# A nanobody against an archaeal nucleotide pyrophosphohydrolase

An aspartate on an exposed helix gives this site its character: it sits among further acidic residues, so the surface offers a patch of negative charge to any binder. The target is a nucleotide pyrophosphohydrolase from Candidatus Pacearchaeota archaeon, and the sequence used may be one domain of it. Structures and outcomes on this page are computed, not measured.

Target sequence: MDEMKIEEAQDKVDDLINHYGGYWEPLSMLARLVEEVGELSRAMNIKHGGKKAKFEGDGRDVEKELSDIIFTILAIANKEGIDLGKEFEEKILLDYEKCKGVYDNDEKKIKCTNEEF

Starting nanobody: QVQLVESGGGLVQAGGSLRLSCAASGLPFRANPLGWFRQAPGKEREFVAAITRSGSTKYADSVKGRFTISRDNSKNTQYLQMNSLKPEDTAVYYCAAQEGAGPLTPENFVYWGQGTQVTVSS

Residues are numbered sequentially along each chain. The aspartate is Asp11 of the target, with Glu7, Asp14 and Asp15 on the same acidic surface. Next to them lies a stretch running from Asn78 to Ile82, and a glycine-rich loop ends in Tyr23. In the starting design, the binder's Arg30 (CDR1) and Arg53 (CDR2) form salt bridges with Asp11. Ser54 (CDR2) hydrogen-bonds to Asp14, Ala31 (CDR1) rests on Gly81 and Ile82, and Ala101 (CDR3) pairs with Asn78 backbone to backbone.

Each variant below is made from the best design so far and compared with it.

## 1. Positions 100 and 105

This variant puts serine in place of Gly100 and arginine in place of Thr105, both in CDR3. It ranks lower than the starting design, which stays the best design so far. Gly100 only grazes the target's Asn78–Gly81 stretch, and Thr105 has no lasting contact with the target. The model gives no trustworthy placement for either new residue, so the contacts do not explain the result.

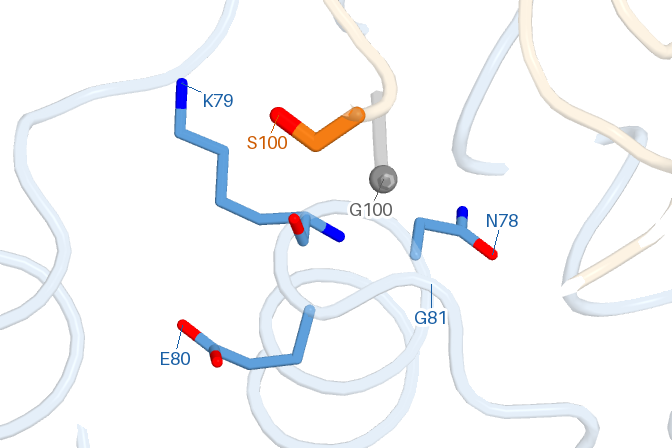
Serine in place of Gly100, near the target's Asn78, Lys79, Glu80 and Gly81; the old side chain is gray, the new one orange and the target's residues blue. Each close-up shows one of several predicted models, with close polar atoms joined by dashes; some don't hold up in repeat predictions, and the text doesn't count them.

## 2. Positions 31 and 54

Here arginine takes the place of Ala31 in CDR1, and aspartate the place of Ser54 in CDR2. The variant is predicted to be deleterious, and neither swap is kept. Ala31 lies against the target's Gly81 and Ile82, while Ser54 sits among Asp11, Asp14 and Asp15 and hydrogen-bonds to Asp14. The new contacts cannot be read with confidence. A likely contributor is charge: Asp54 adds a negative group beside the target's aspartates.

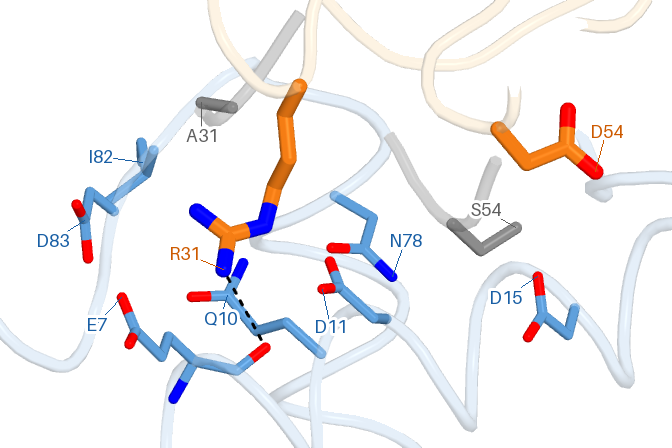
Arginine in place of Ala31 and aspartate in place of Ser54, with the target's Glu7, Asp11, Asp15, Asn78 and Ile82 among the residues drawn.

## 3. Positions 30 and 53

The swaps are asparagine in place of Arg30 and alanine in place of Arg53. By the score this variant is far inferior, and the starting design still leads. Arg30 forms salt bridges with the target's Glu7 and Asp11; Arg53 also bridges to Asp11, and hydrogen-bonds to Asn78 and to the backbone of Glu7. No reliable pose replaces these contacts. The probable reason is the removal of both positive charges from an acidic surface.

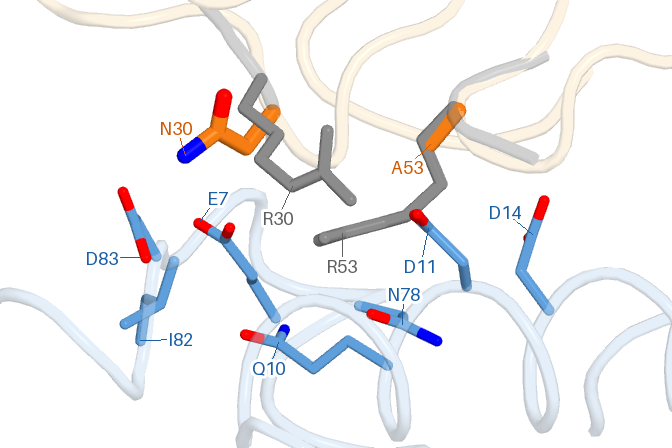
Alanine in place of Arg53 and asparagine in place of Arg30, laid onto the earlier design's pose, with the target's Glu7, Asp11, Asp14 and Asn78 among the residues drawn.

## 4. Positions 52, 56 and 103

This variant carries serine in place of Thr52, tyrosine in place of Ser56 and threonine in place of Pro103. It is predicted to stabilize the complex and becomes the best design so far, with all its swaps carried forward. Ser52 now hydrogen-bonds to the target's Asp14, where Thr52 had only a glancing contact. Tyr56 lies against Asn18 and His19, and Thr103 comes close to the Gly21–Tyr23 loop. Ala31 loses its packing on Ile82. The larger surface of Tyr56 may help, but the swaps arrive together and cannot be ranked.

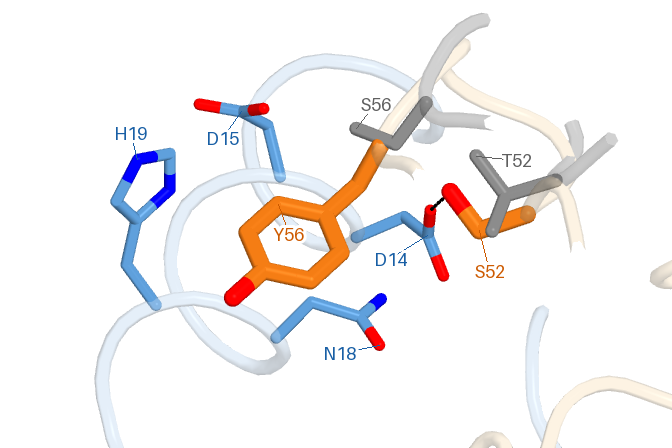
Tyrosine in place of Ser56 and serine in place of Thr52, beside the target's Asp14, Asp15, Asn18 and His19.

## 5. Positions 56, 101 and 103

Isoleucine replaces Tyr56, serine replaces Ala101 and glycine replaces Thr103. The model expects this variant to be much less likely to bind, so the previous design stands. Tyr56 had covered the target's Asn18 and His19, and Ala101 had packed on Tyr23 and Asn78. The new arrangement is uncertain. One plausible factor is that isoleucine offers neither the aromatic ring nor the polar group of tyrosine, though the other swaps may matter as much.

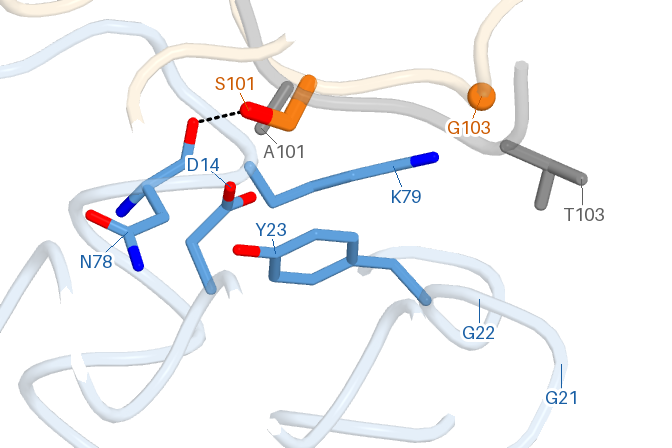
Serine in place of Ala101 and glycine in place of Thr103, with the target's Asp14, Gly22, Tyr23, Asn78 and Lys79 among the residues drawn.

## 6. Positions 56, 99 and 100

Threonine takes the place of Tyr56, glycine that of Glu99 and serine that of Gly100. Ranking far lower, the variant is set aside. Glu99 and Gly100 make only light contact with the target, at Lys79 and along Asn78–Gly81, whereas Tyr56 packs on Asn18 and His19. Without a dependable pose, the loss cannot be assigned. Threonine's smaller size, which leaves less to cover Asn18 and His19, is a reasonable suspect.

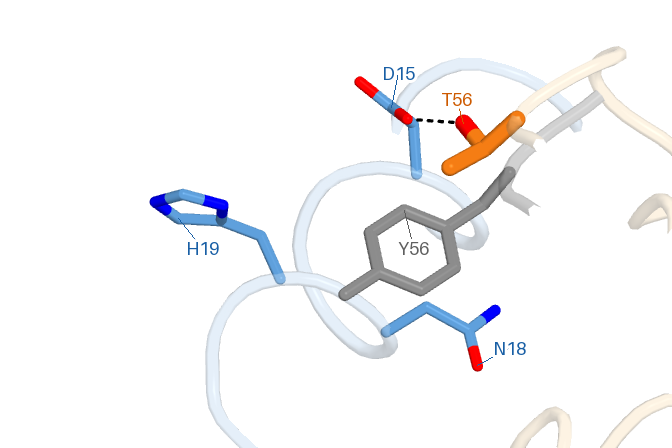
Threonine in place of Tyr56, beside the target's Asp15, Asn18 and His19.

## 7. Positions 30, 52 and 56

The variant has tyrosine in place of Arg30, glycine in place of Ser52 and leucine in place of Tyr56. It is predicted to destabilize the complex strongly, and nothing is carried forward. At stake are Arg30's salt bridges with the target's Glu7 and Asp11, Ser52's hydrogen bond to Asp14, and Tyr56's packing on Asn18 and His19. The new pose is unclear, but an uncharged Tyr30 cannot restore the salt bridges, which probably contributes.

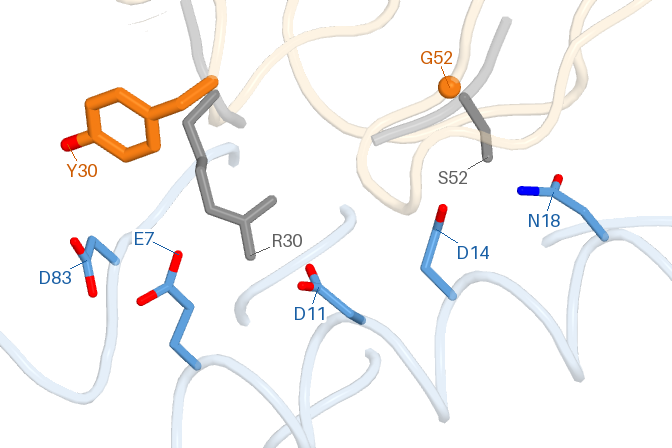
Tyrosine in place of Arg30 and glycine in place of Ser52, with the target's Glu7, Asp11, Asp14 and Asn18 among the residues drawn.

## 8. Positions 53 and 56

Phenylalanine stands in place of Arg53, and tryptophan in place of Tyr56. The score puts this variant far below the best design so far, which is unchanged. Arg53 had bridged to the target's Asp11 and hydrogen-bonded to Asn78. Phe53 has no charge to offer Asp11, a likely part of the problem. Trp56 keeps an aromatic ring near Asn18 and His19, but with no confident placement its own effect stays hidden.

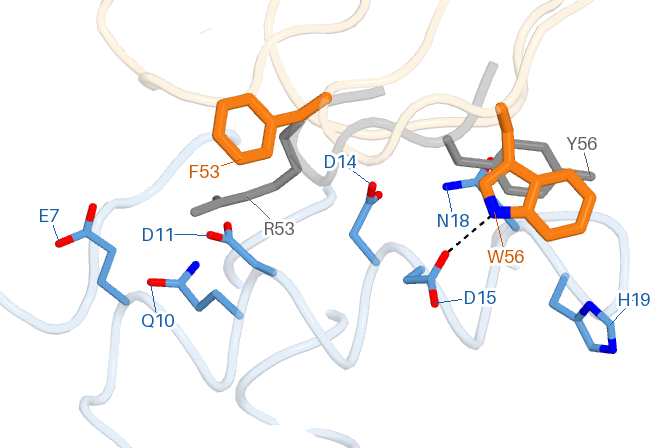
Phenylalanine in place of Arg53 and tryptophan in place of Tyr56, with the target's Asp11, Asp14, Asn18 and His19 among the residues drawn.

## 9. Positions 56 and 101

Threonine again replaces Tyr56, this time with serine in place of Ala101. The variant is inferior by the score, and the best design so far keeps its place. Thr56 gains a hydrogen bond to the target's Asp15 but gives up the packing on Asn18 and His19. Ser101 loses its packing on Tyr23 and Asn78, and its backbone pairing moves from Asn78 to Lys79. The added polar contact perhaps does not repay the lost packing.

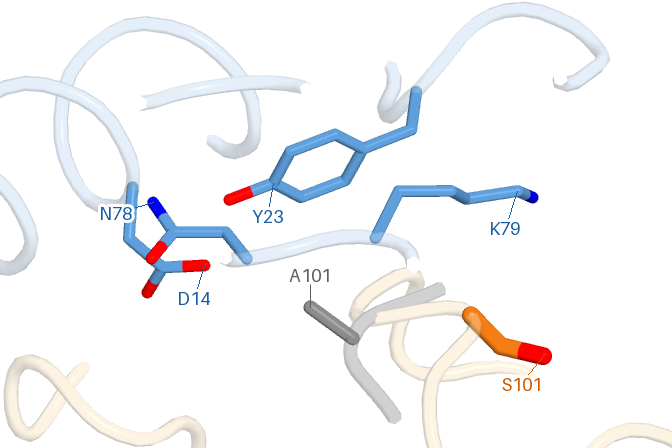
Serine in place of Ala101, beside the target's Asp14, Tyr23, Asn78 and Lys79.

## 10. Positions 53 and 102

This variant places lysine in place of Arg53 and asparagine in place of Gly102. It is more likely to bind, by the model, and both swaps enter the new best design so far. Lys53 keeps the salt bridge with the target's Asp11 and the packing on Asp14; it now packs on Asn78 rather than hydrogen-bonding to it. Asn102 hydrogen-bonds to Lys79, which Gly102 had only brushed. That new polar contact may account for the gain, but neither swap is tested alone.

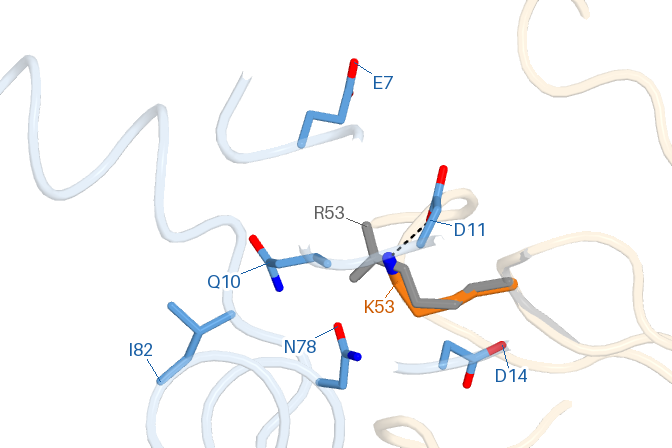
Lysine in place of Arg53, with the target's Glu7, Gln10, Asp11, Asp14 and Asn78 among the residues drawn.

## 11. Positions 31 and 53

Glycine goes in place of Ala31, and arginine returns in place of Lys53. The variant is predicted to be strongly deleterious, so Ala31 and Lys53 remain. Arg53 holds the salt bridge with the target's Asp11 and regains a hydrogen bond to Asn78. Gly31, however, has no steady contact where Ala31 packed on Gly81, and neighboring Arg30 loses its packing on Glu7 and its salt bridge with Asp11. That weaker charge pairing is a plausible cause.

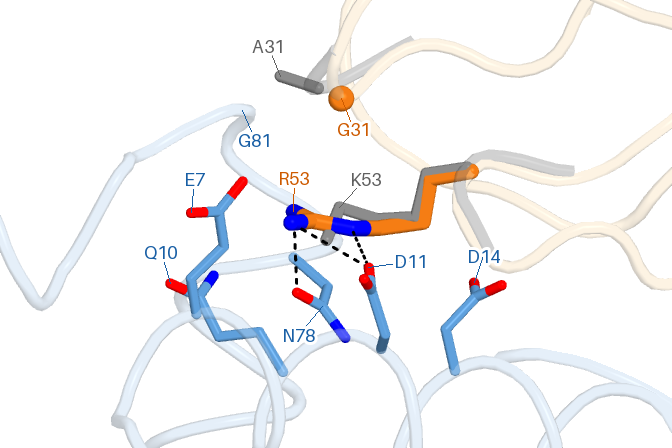
Arginine in place of Lys53 and glycine in place of Ala31, with the target's Glu7, Asp11, Asp14, Asn78 and Gly81 among the residues drawn.

## 12. Positions 31, 53 and 101

The same glycine in place of Ala31 and arginine in place of Lys53 are joined by asparagine in place of Ala101. This variant also ranks far lower, leaving the best design so far as it was. Ala101 had packed on the target's Tyr23 and Asn78. The model does not resolve how the replacements sit, so the contacts alone cannot say which swap is responsible.

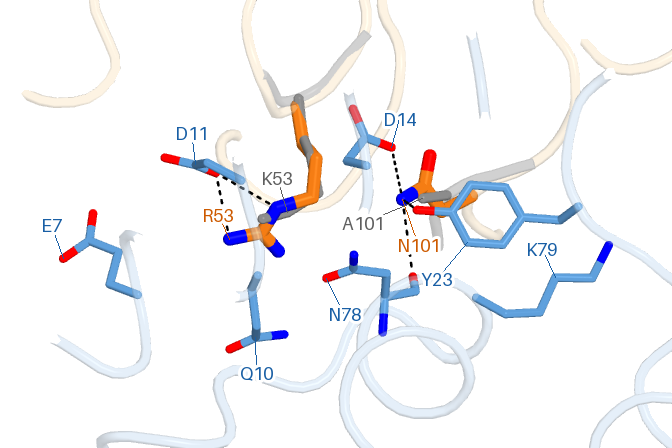
Asparagine in place of Ala101 and arginine in place of Lys53, with the target's Asp11, Asp14, Tyr23, Asn78 and Lys79 among the residues drawn.

## 13. Positions 33, 53 and 101

Alanine replaces Pro33 in CDR1, while arginine replaces Lys53 and asparagine replaces Ala101. The variant is predicted to be beneficial, and its swaps form the new best design so far. Asn101 hydrogen-bonds to the target's Asp14 and Tyr23 and pairs through its backbone with Asn78 and Lys79. Arg53 keeps its bridge to Asp11, and Asn102 now packs on Lys79 instead of hydrogen-bonding to it. Position 33 has no steady target contact before or after. The previous variant shares Arg53 and Asn101, so the contrast lies between Gly31 there and Ala33 here.

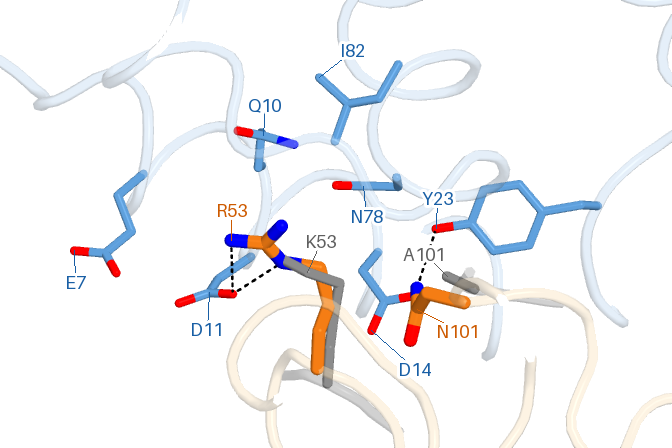
Arginine in place of Lys53 and asparagine in place of Ala101, with the target's Asp11, Asp14, Tyr23 and Asn78 among the residues drawn.

## 14. Positions 30, 56 and 101

Proline in place of Arg30, tryptophan in place of Tyr56 and lysine in place of Asn101 make up this variant. By the model it is much less likely to bind, and none of the swaps is kept. Arg30's salt bridges with the target's Glu7 and Asp11 are at risk, as are Asn101's hydrogen bonds to Asp14 and Tyr23. The pose is unreliable, though uncharged Pro30 cannot form those salt bridges, which likely counts against it.

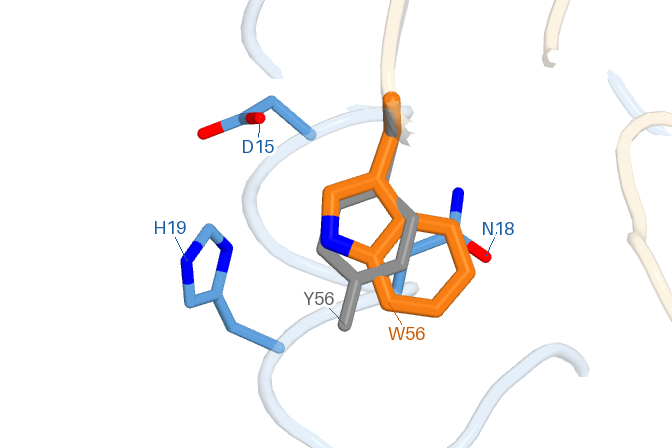
Tryptophan in place of Tyr56, laid onto the earlier design's pose, beside the target's Asp15, Asn18 and His19.

## 15. Positions 31, 52 and 104

Leucine takes the place of Ala31, glycine that of Ser52 and valine that of Leu104. The variant ranks lower, and the best design so far holds. Leu31 reaches more of the target, packing on Gly81, Ile82 and Asp83, and Val104 touches Asn18 as lightly as Leu104 did. Gly52, by contrast, has no side chain to hydrogen-bond to Asp14, and that loss may outweigh the extra packing.

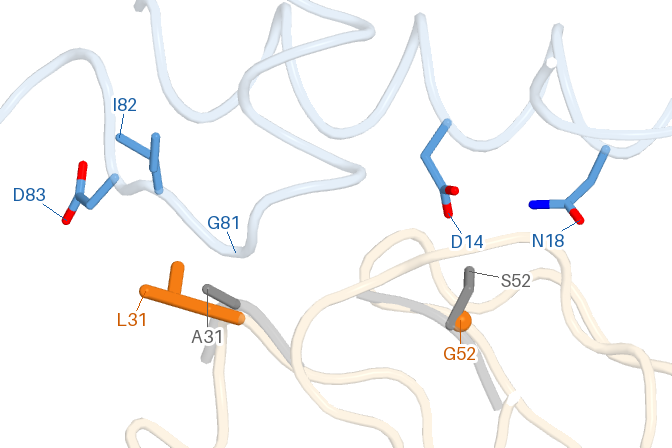
Leucine in place of Ala31 and glycine in place of Ser52, beside the target's Asp14, Asn18, Gly81, Ile82 and Asp83.

## 16. Positions 52, 101 and 103

Here threonine replaces Ser52, and glycine replaces both Asn101 and Thr103. A large drop is predicted, so the variant is not carried forward. Thr52 still hydrogen-bonds to the target's Asp14. Gly101 loses the hydrogen bonds to Asp14 and Tyr23, and Gly103 loses the packing on Gly22 and the hydrogen bond to Tyr23's backbone. Missing side chains in CDR3 are the likelier explanation, even though Arg53, Ser54 and Asn102 pick up some new contacts.

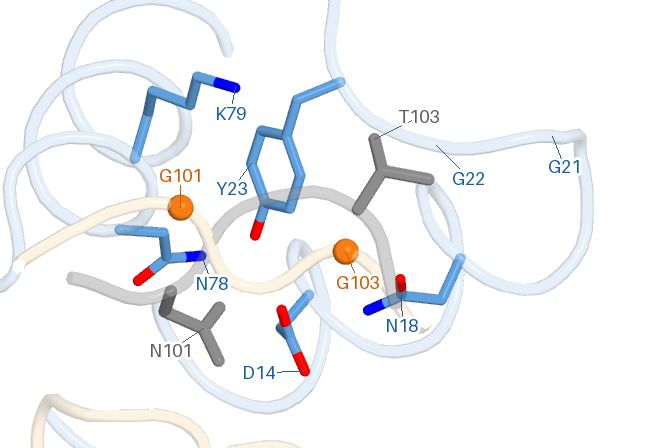
Glycine in place of Asn101 and of Thr103, with the target's Asp14, Gly22, Tyr23, Asn78 and Lys79 among the residues drawn.

## 17. Positions 53 and 56

Asparagine replaces Arg53, and glutamate replaces Tyr56. The variant is far inferior by the score, leaving the best design so far intact. Arg53 bridges to the target's Asp11 and packs on Gln10, Asp14 and Asn78; Tyr56 covers Asn18 and His19. Their replacements have no well-defined pose. Together the swaps remove a positive charge and add a negative one near an acidic surface, a probable source of the loss.

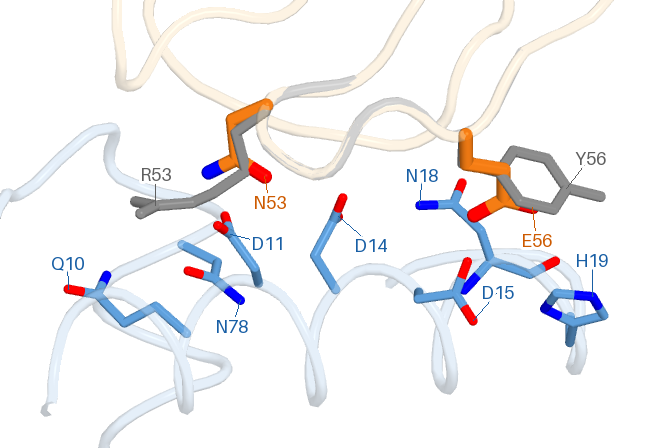
Asparagine in place of Arg53 and glutamate in place of Tyr56, laid onto the earlier design's pose, with the target's Asp11, Asp14, Asn18 and His19 among the residues drawn.

## 18. Positions 52, 54 and 102

Alanine stands in place of Ser52, aspartate in place of Ser54 and glutamine in place of Asn102. The complex is predicted to be strongly destabilized, and the swaps are dropped. Ser52 and Ser54 both hydrogen-bond to the target's Asp14, and Asn102 packs on Lys79. No clear new interface emerges. Asp54 again brings negative charge toward acidic residues, which may contribute, but Ala52 and Gln102 could share the blame.

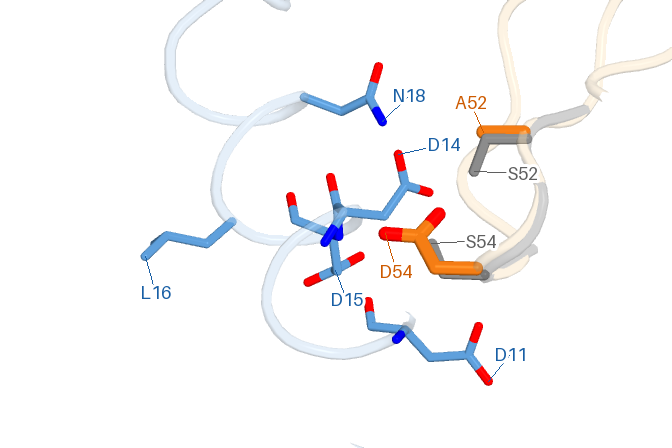
Aspartate in place of Ser54 and alanine in place of Ser52, laid onto the earlier design's pose, with the target's Asp11, Asp14, Asp15 and Asn18 among the residues drawn.

## The final design

The best design overall is the variant from trial 13, predicted to rank far above the start. It differs from it by Ala33, Ser52, Tyr56, Asn101, Asn102 and Thr103; position 53 is arginine again.

Final design: QVQLVESGGGLVQAGGSLRLSCAASGLPFRANALGWFRQAPGKEREFVAAISRSGYTKYADSVKGRFTISRDNSKNTQYLQMNSLKPEDTAVYYCAAQEGNNTLTPENFVYWGQGTQVTVSS

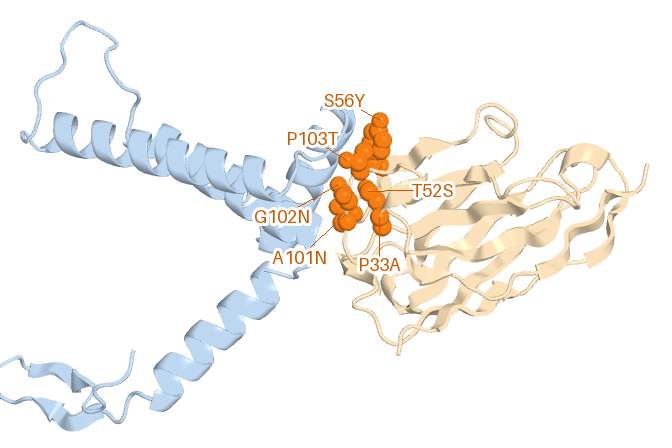
The whole final complex, with the target pale blue, the binder pale orange and the side chains that differ from the start as orange spheres.

## What this target wants from a binder

The predictions favor positive charge facing the target's Glu7 and Asp11. Arg30 is part of every leading design, and its uncharged replacements all appear in losing variants. Position 53 accepts arginine or lysine, while alanine, phenylalanine and asparagine fare badly, always alongside other swaps. Extra negative charge at position 54 is best avoided.

Small polar side chains suit the surface around Asp14: Ser52 and Ser54 both hydrogen-bond there. Thr52 can do so too, so its preference relative to serine is unsettled. Tyr56 is the favored cover for Asn18 and His19. Smaller, aliphatic or acidic replacements lose, and so does tryptophan, but never in isolation.

In CDR3, Asn101 reaches Asp14 and Tyr23, Asn102 meets Lys79, and Thr103 holds the glycine-rich loop. Glycine at 101 or 103 looks unfavorable. In CDR1, a small Ala31 against Gly81 is the safest choice: arginine, glycine and leucine all appear in losing variants, with glycine the most suspect. Ala33 belongs to the final design, but its contacts do not show why.